The starting design was a 92-residue minibinder that laid its second and third helices against a DUF1857-domain-containing protein from Geoglossaceae.

Target sequence: MLFPFAYTVPINPPSASPMLTKDEVWSGLIKKARRAQDYIPIIDHCEIVSEDKDGLVRDVNIKPGFFMPEGLVREEVKWVEKVRLDYTIKGDSPRSIVNLLSEGGGEGELYLTFIFEFNKDVEPGSQEEADTWALYHAGAKKSVEHTVKIIREKKAQELL

Starting binder: SELVEEFYRRSKRIKDKYKDILTTRRLSEEELEELLDSFREEMFRAFDDSARKLKAAGLSTSDLIKMLDTYLEFNVEVFEEAGRIIKEQRNQ

Structure prediction before any mutation:
């Protein structure tokens, strides 16, 4: 069955220090696309297969297989500069992830949203479905929050 | 759960080992990057091993989330320490 889920965080809530600019967040998201293992706990390693100005193709080794199927997968990444990255895994269990960077109305008002569309062979109404929703929602929340935290820490230490 | 506590202790030992190396050695940025890759791989193996045990024992989503929280927290601790070292070395 298809599991669509998403999570959004404010990038610069009132307590945030240092403040992050759109360009700094974008730079961090591109680094994440190149070295996902530094941000995502279930990724063993990734290797860039090809890259151009608008995207890349990478091979990603997934372990363990609790959040998504274990193994080597080829992921296509396409981006629109400073707006979004679209990650696609094709095949028998196709998956997509969008990293959306958006602005609000105020100065420094930025939001990061991750949108997931995962297919998993699960019986509707089962306990496995309920457990999958709980895991996916927690994983989305932690993935977005951790990404912003790492990007902010890199800026605080002048490593962006 | 006993598996969550086991993972906490194992991952804490790994974290403490790498923080000690960072605070007692002067490393080039290349050596530091290699050290951080080694830390990530060791933490990843610990997490993978414990998650598999939890799944075999009848996987509690709550326990898996606790292990993930520990994993992320300890990664950040080592990353923050490495960042301080890089910044200090660039200022010398």
């Amino acid at each position: 069955m298809l599991f669509p889920f998403a999570y959004t965080v404010p990038i610069n809530p009132p307590s945030a220090s240092p403040m992050l600019t759109k360009d700094e967040v974008w730079s961090g998201l591109i680094k994440k696309a190149r070295r996902a293992q530094d941000y995502i706990p279930i990724i063993d390693h990734c290797e860039i297969v090809s890259e151009d100005k608008d995207g890349l193709v990478r091979d990603v080794n997934i372990k363990p297989g609790f959040f998504m199927p274990e193994g080597l997968v080829r992921e296509e990444v396409k981006w629109v500069e400073k707006v979004r990255l679209d990650y696609t895994i094709k095949g028998d269990s196709p998956r997509s992830i969008v990293n959306l960077l958006s602005e609000g109305g105020g100065e420094g008002e930025l939001y990061l949203t991750f949108i997931f569309e995962f297919n998993k062979d699960v019986e509707p109404g089962s306990q496995e479905e309920a457990d999958t929703w709980a895991l996916y929602h927690a994983g989305a929340k932690k993935s977005v929050e951790h990404t912003v935290k790492i990007i902010r820490e890199k800026k605080a230490q002048e490593l962006l | 759960s006993e598996l969550v506590e086991e993972f906490y202790r194992r991952s804490k030992r790994i974290k403490d080992k790498y923080k000690d190396i960072l605070t007692t050695r002067r490393l080039s940025e290349e050596e530091l990057e290699e050290l951080l890759d080694s830390f990530r791989e060791e933490m990843f193996r610990a997490f993978d091993d414990s998650a598999r045990k939890l799944k075999a024992a009848g996987l509690s989503t709550s326990d898996l989330i606790k292990m993930l929280d520990t994993y992320l927290e300890f990664n950040v601790e080592v990353f923050e320490e490495a960042g301080r070292i890089i910044k200090e070395q660039r200022n010398q």

Helix 2 mostly faced the target's loops, with binder Phe44 resting on the stretch from Pro41 to Asp44 and on Lys63. Helix 3 ran along a helical part of the target, offering mainly hydrophobic side chains and a salt bridge from binder Asp69 to target Lys142.

All structures and outcomes here came from computational predictions of the interface, not from measurements. At each step, a script mutated the incumbent, meaning the best binder so far, and the variant was compared with it.

## Step 1: p.Val76Phe

Computed against the starting design, p.Val76Phe was positive for binding. The valine, on helix 3, had reached only target Lys149. Phenylalanine kept that contact and extended to Ile150 and Glu153. The larger ring probably covered more nonpolar surface, which lysine and glutamate supply through the carbon chains beneath their charged tips. Binder Tyr71 also gained a hydrogen bond to the backbone of target Pro41. The mutation was carried forward.

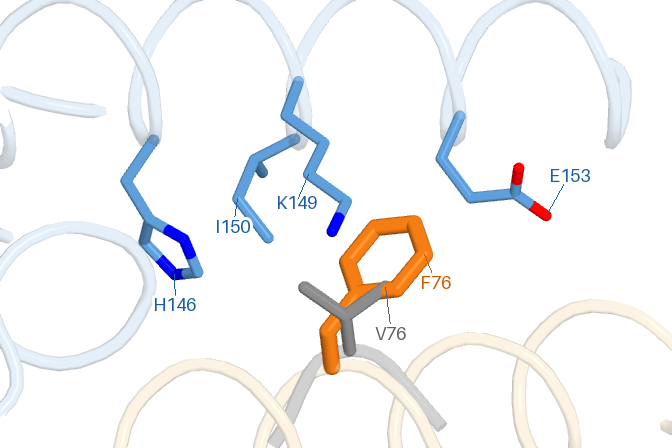
Close-up of p.Val76Phe, with the old side chain in gray, the new one in orange, and target His146, Lys149, Ile150 and Glu153 in blue. Throughout, dashed lines are the polar contacts of just the one model drawn; the text goes by what most predictions agree on, which may be fewer bonds.

## Step 2: p.Arg40Met

As for p.Arg40Met, the design ended up with weaker predicted binding. In the incumbent, this helix 2 arginine lay against target Gln37, close to the like charge of target Arg35. Methionine removed that possible repulsion but only grazed Gln37. A long, polar side chain apparently suited this polar patch despite the nearby positive charge, and Arg40 stayed.

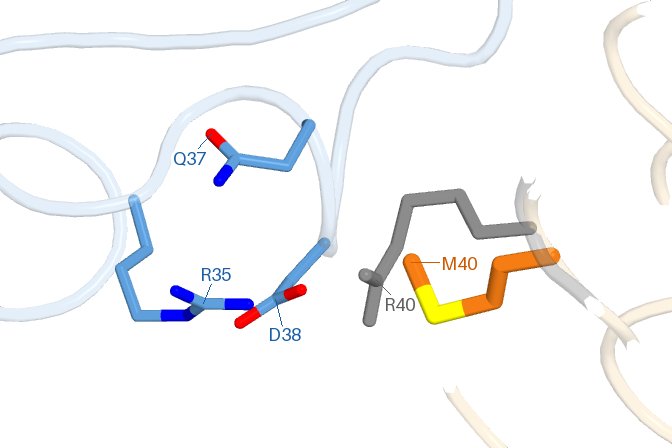
The p.Arg40Met site beside target Arg35, Gln37 and Asp38.

## Step 3: p.Asp37Asn

The p.Asp37Asn variant came out on par with the incumbent in modelled affinity. Replacing the helix 2 carboxylate with a neutral amide removed its salt bridge to target Arg35 and left it without a lasting partner. Binder Glu33 paired with Arg35 instead, which may have compensated, although the bridge from binder Arg52 to target Glu70 also disappeared. The mutation was not kept.

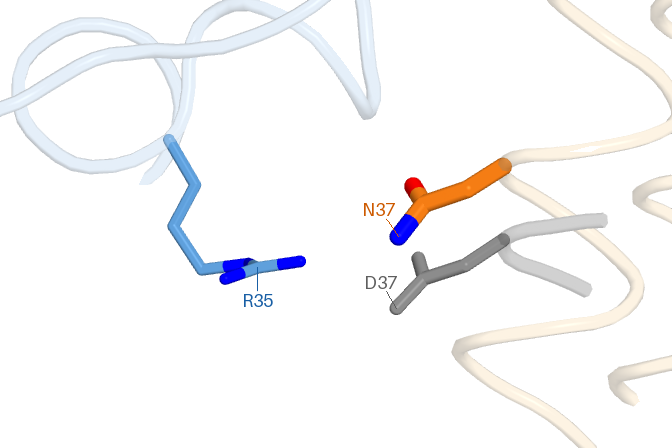
The p.Asp37Asn site with target Arg35.

## Step 4: p.Asp69Glu

In silico, p.Asp69Glu left affinity about where it was. Glutamate, one carbon longer, preserved the salt bridge from helix 3 to target Lys142 and also leaned against that lysine, so either acid seemed to fit.

Elsewhere, gains such as a hydrogen bond from binder Asp48 to the backbone of target Phe66 came with losses, including binder Phe47's contact with target Pro64 and binder Arg52's bridge to target Glu70. The incumbent retained Asp69.

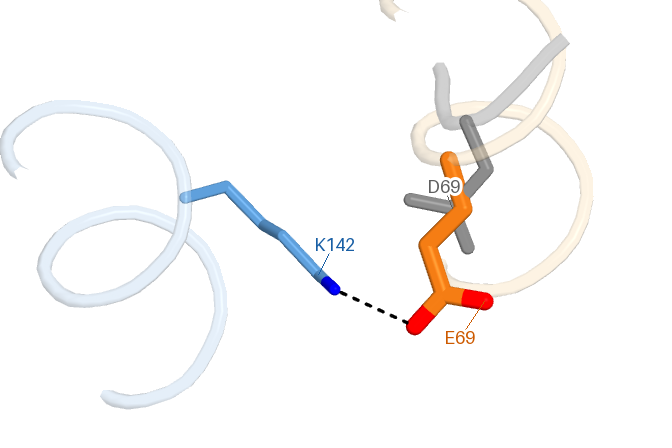
The p.Asp69Glu site with target Lys142.

## Step 5: p.Phe76Ala and p.Lys87Tyr

With both p.Phe76Ala and p.Lys87Tyr, the complex was predicted to be far looser than with the incumbent. Alanine only brushed the target helix that Phe76 had covered. Farther along helix 3, Lys87 had formed a salt bridge with target Glu158 and a hydrogen bond to the backbone of Ala156. Tyrosine lost these while lying against target Gln157, Glu158 and Leu160, and the binder's overall pose shifted.

Removing the ring at position 76 was a plausible cause, given step 1, but the two effects could not be separated. Neither mutation was kept.

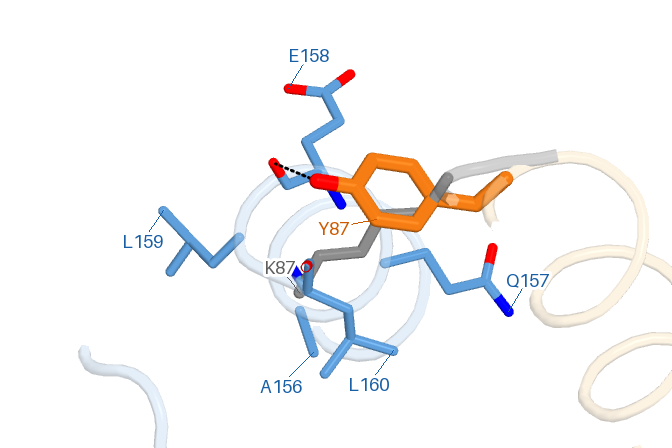
The p.Lys87Tyr site beside target Ala156 through Leu160.

## Step 6: p.Asp48Phe

The prediction classed p.Asp48Phe as affinity-lowering. Asp48, on helix 2, had only skimmed target Lys63 and Pro64, whereas phenylalanine settled against Pro64 and Gly65. Meanwhile, binder Phe47 lost target Pro64, and binder Arg52 lost target Glu70. Those same losses had come with no net penalty in step 4, so the contacts did not clearly explain the decline. Asp48 stayed.

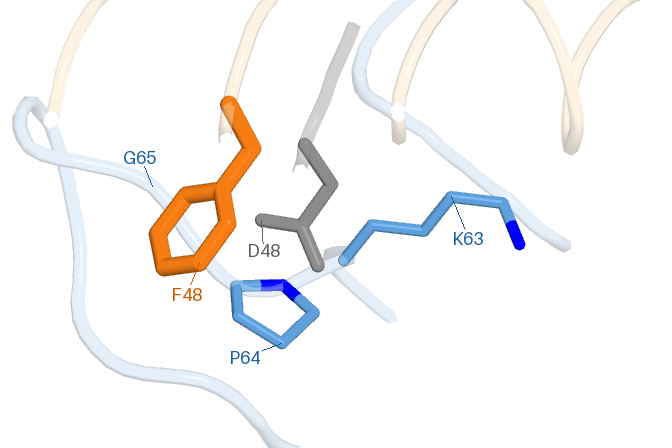
The p.Asp48Phe site with target Lys63, Pro64 and Gly65.

## Step 7: p.Lys87Asn

Computed against the incumbent, p.Lys87Asn was flat for binding. The shorter asparagine gave up the salt bridge to target Glu158 and the hydrogen bond to Ala156, and scarcely reached Gln157 and Glu158. Lysine's interactions therefore seemed to contribute little, perhaps because water competes well for polar groups on a loop. That pointed further toward Phe76 in step 5, though tyrosine at 87 was never tested alone. The incumbent was unchanged.

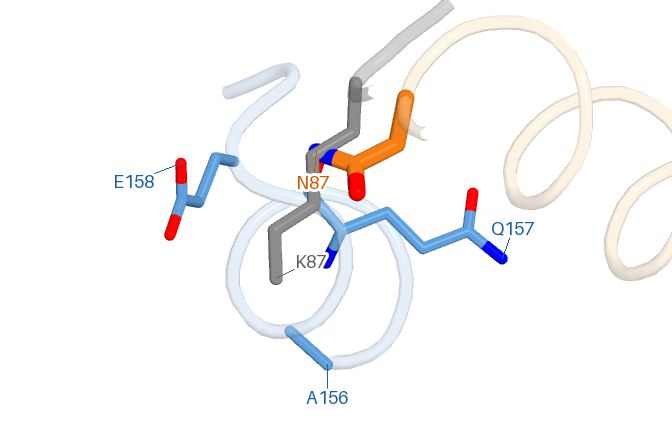
The p.Lys87Asn site with target Ala156, Gln157 and Glu158.

## Step 8: p.Asp69Lys

With p.Asp69Lys, the design ended up binding far worse in the prediction. The binder could no longer be placed reliably on the target, so there were no new contacts to interpret. The mutation put a positive charge where an acid had paired with target Lys142, probably turning attraction into repulsion. Glutamate's earlier tolerance fitted that reading, and Asp69 remained.

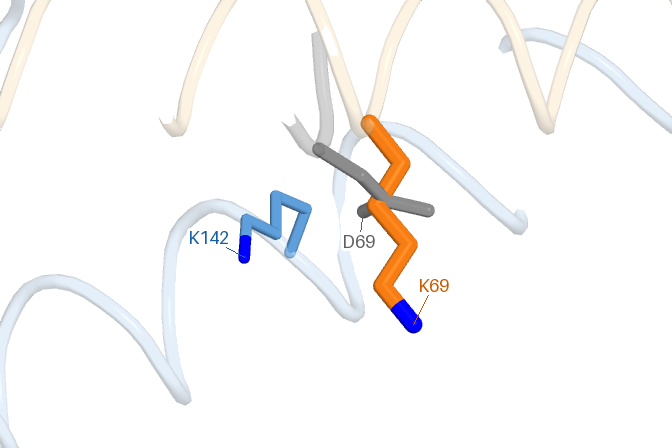
The p.Asp69Lys site with target Lys142.

## Step 9: p.Thr61His and p.Asp69Ile

The variant combining p.Thr61His and p.Asp69Ile was modelled as a far looser binder than the incumbent. Its position on the target was again uncertain. Thr61 had sat against target Ala134 and Leu135, where a bulkier histidine might have been awkward, and isoleucine could not replace Asp69's salt bridge to target Lys142. Losing the acid fitted the other results at position 69, but either helix 3 mutation could have contributed. Both were discarded.

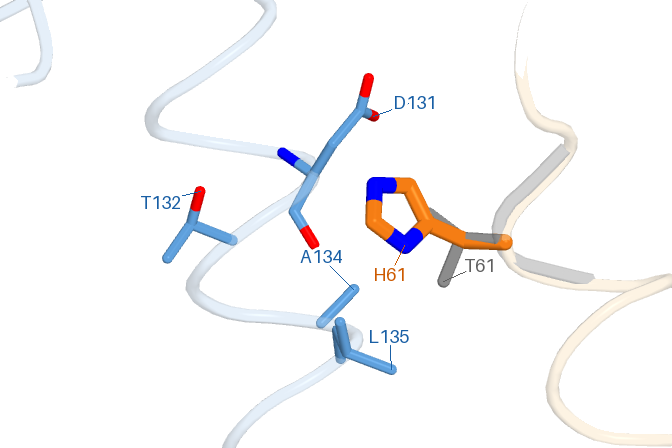
The p.Thr61His variant laid onto the earlier design's pose, with target Asp131, Thr132, Ala134 and Leu135.

## Step 10: p.Arg40Ile and p.Asn91Arg

In silico, p.Arg40Ile with p.Asn91Arg lowered affinity sharply. Like methionine before it, isoleucine hardly reached target Gln37, on which Arg40 had rested. Position 91, at the end of helix 3, made no consistent target contact as either asparagine or arginine. The result agreed with a dislike of hydrophobic replacements at position 40, but the contacts did not account for its size, and a role for Arg91 could not be excluded. Neither was adopted.

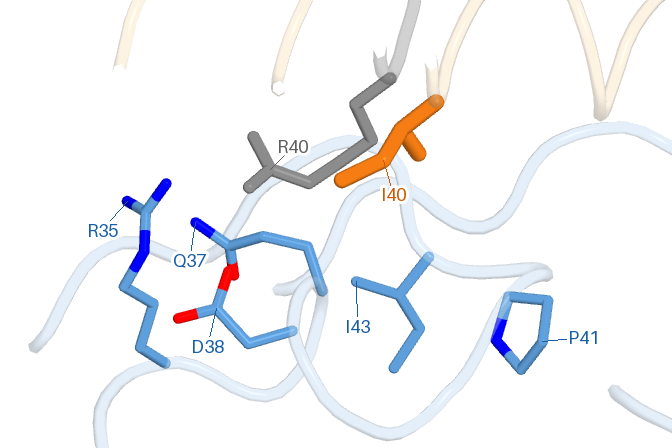
The p.Arg40Ile site with target Arg35, Gln37, Asp38, Pro41 and Ile43.

## Step 11: p.Lys55Glu and p.Phe76Ile

The complex bearing p.Lys55Glu and p.Phe76Ile was expected to be looser than the incumbent's. On helix 2, Lys55 had lain against target Phe66, a contact that glutamate did not maintain. On helix 3, isoleucine kept target Lys149 and Ile150 but exchanged Glu153 for His146. Losing the lysine's long chain, the phenylalanine's broad face, or both could have mattered. The incumbent stood.

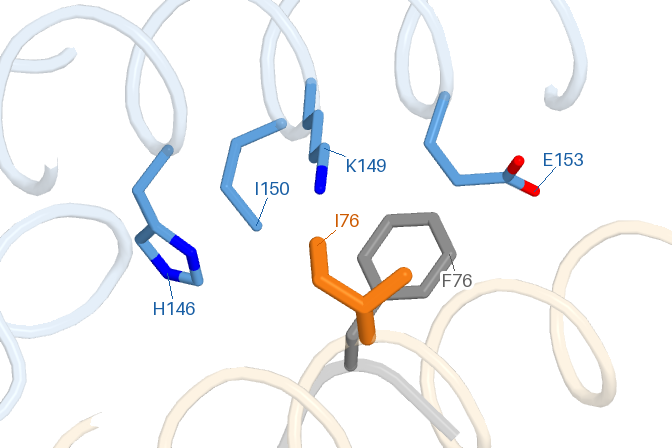
The p.Phe76Ile site with target His146, Lys149, Ile150 and Glu153.

## Step 12: p.Asp48Ile

The calculation marked p.Asp48Ile as affinity-lowering. Where aspartate had made glancing contact with target Lys63 and Pro64, isoleucine pressed against Gly65 and Phe66. Binder Arg40, Phe47 and Arg52 lost contacts, but they had done so in the neutral step 4 too. Both an aromatic and a branched hydrophobe had now fared worse here, suggesting that a small, polar or acidic residue better suited the edge of this target loop. Asp48 was retained.

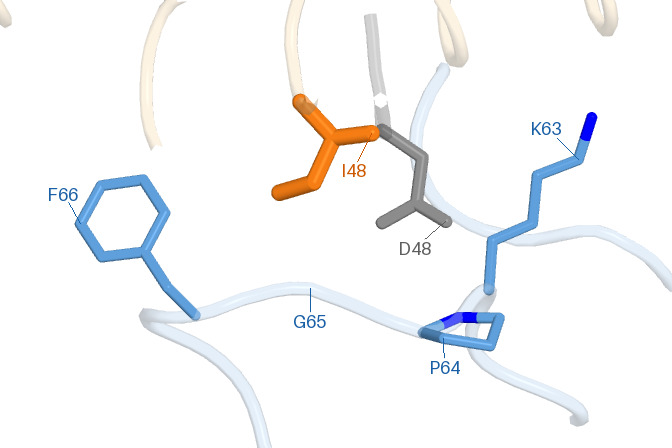
The p.Asp48Ile site beside target Lys63 through Phe66.

## Step 13: p.Thr61Val and p.Leu72Tyr

Computed against the incumbent, p.Thr61Val with p.Leu72Tyr was positive for binding. Valine, which swaps threonine's hydroxyl for a methyl group, contacted target Asp131 in place of Ala134 and Leu135. Tyrosine kept leucine's target partners, Pro41, Lys142 and His146, and may have fitted them better, since aromatic rings often sit well against proline, lysine and histidine.

Nearby, binder Asp69 added packing against target Lys142, and binder Asn75 reached target Pro41. Neither helix 3 mutation was tested alone, so the credit belonged to the pair, and both were carried forward.

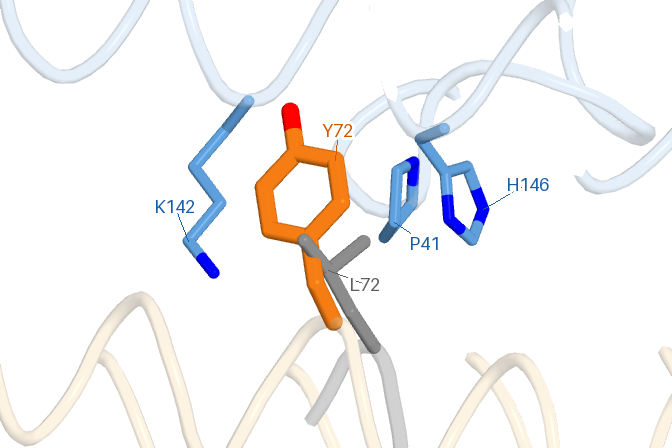
The p.Leu72Tyr site with target Pro41, Lys142 and His146.

## Step 14: p.Phe44Trp

As for p.Phe44Trp, the design was predicted to bind about as well as before. In the new incumbent, this helix 2 phenylalanine touched target Ile42, Lys63 and Pro64. Tryptophan held on to Lys63 and Pro64 but lost Ile42. The loops seemed to accommodate a larger ring without rewarding it, and Phe44 stayed.

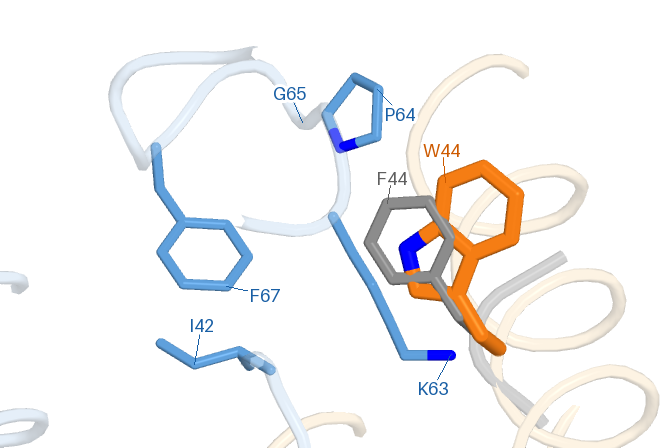
The p.Phe44Trp site with target Ile42, Lys63, Pro64, Gly65 and Phe67.

## Step 15: p.Glu80Arg

The p.Glu80Arg variant was modelled as a tighter binder than the incumbent. Glu80, on helix 3, had held its negative charge close to target Glu153. Arginine preserved both the packing against Glu153 and the backbone hydrogen bond with target Gln157 while removing the like-charge pairing. No salt bridge to Glu153 appeared, so relief of repulsion was the simplest inference. The mutation was kept.

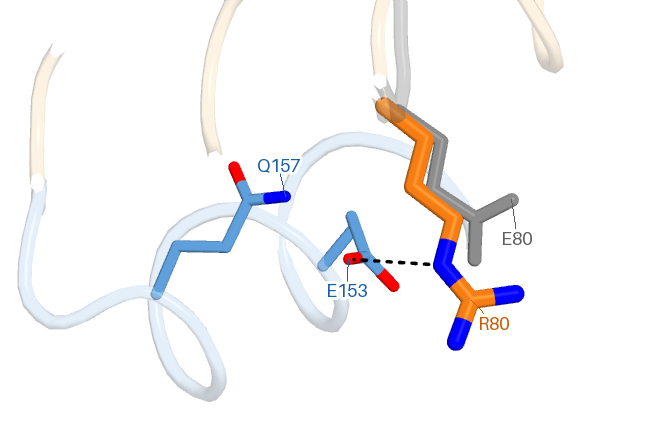
The p.Glu80Arg site with target Glu153 and Gln157.

## The final design

The best design overall carried p.Thr61Val, p.Leu72Tyr, p.Val76Phe and p.Glu80Arg, all on helix 3. Its interface was modelled with confidence, and its predicted binding was far better than the starting design's.

Final binder: SELVEEFYRRSKRIKDKYKDILTTRRLSEEELEELLDSFREEMFRAFDDSARKLKAAGLSVSDLIKMLDTYYEFNFEVFREAGRIIKEQRNQ

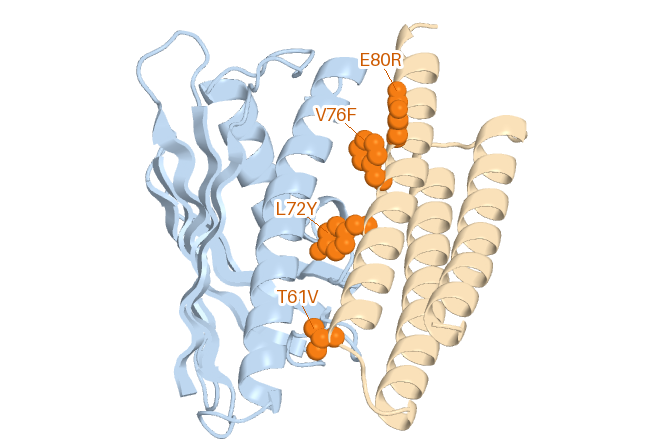
The whole final complex, with the target in pale blue, the binder in pale orange, and side chains that differ from the start as orange spheres.

## What this target wanted

The predictions favored a helix 3 that combined broad rings with compatible charges. That meant phenylalanine at binder position 76 against target Lys149, Ile150 and Glu153, either acid at 69 facing target Lys142, and arginine over glutamate at 80 beside target Glu153. Binder Val61 and Tyr72 were favored as a pair.

On helix 2, they favored keeping Arg40 and Asp48, and accepted phenylalanine or tryptophan at 44 against the target's loops. The salt bridges from binder positions 37 and 87 each appeared dispensable.

The predictions argued against a positive charge at 69 and against hydrophobic replacements at 40 or 48, even where these added contact. With less certainty, because the mutations came in pairs, they also discouraged a nonpolar residue at 69 and anything smaller than phenylalanine at 76.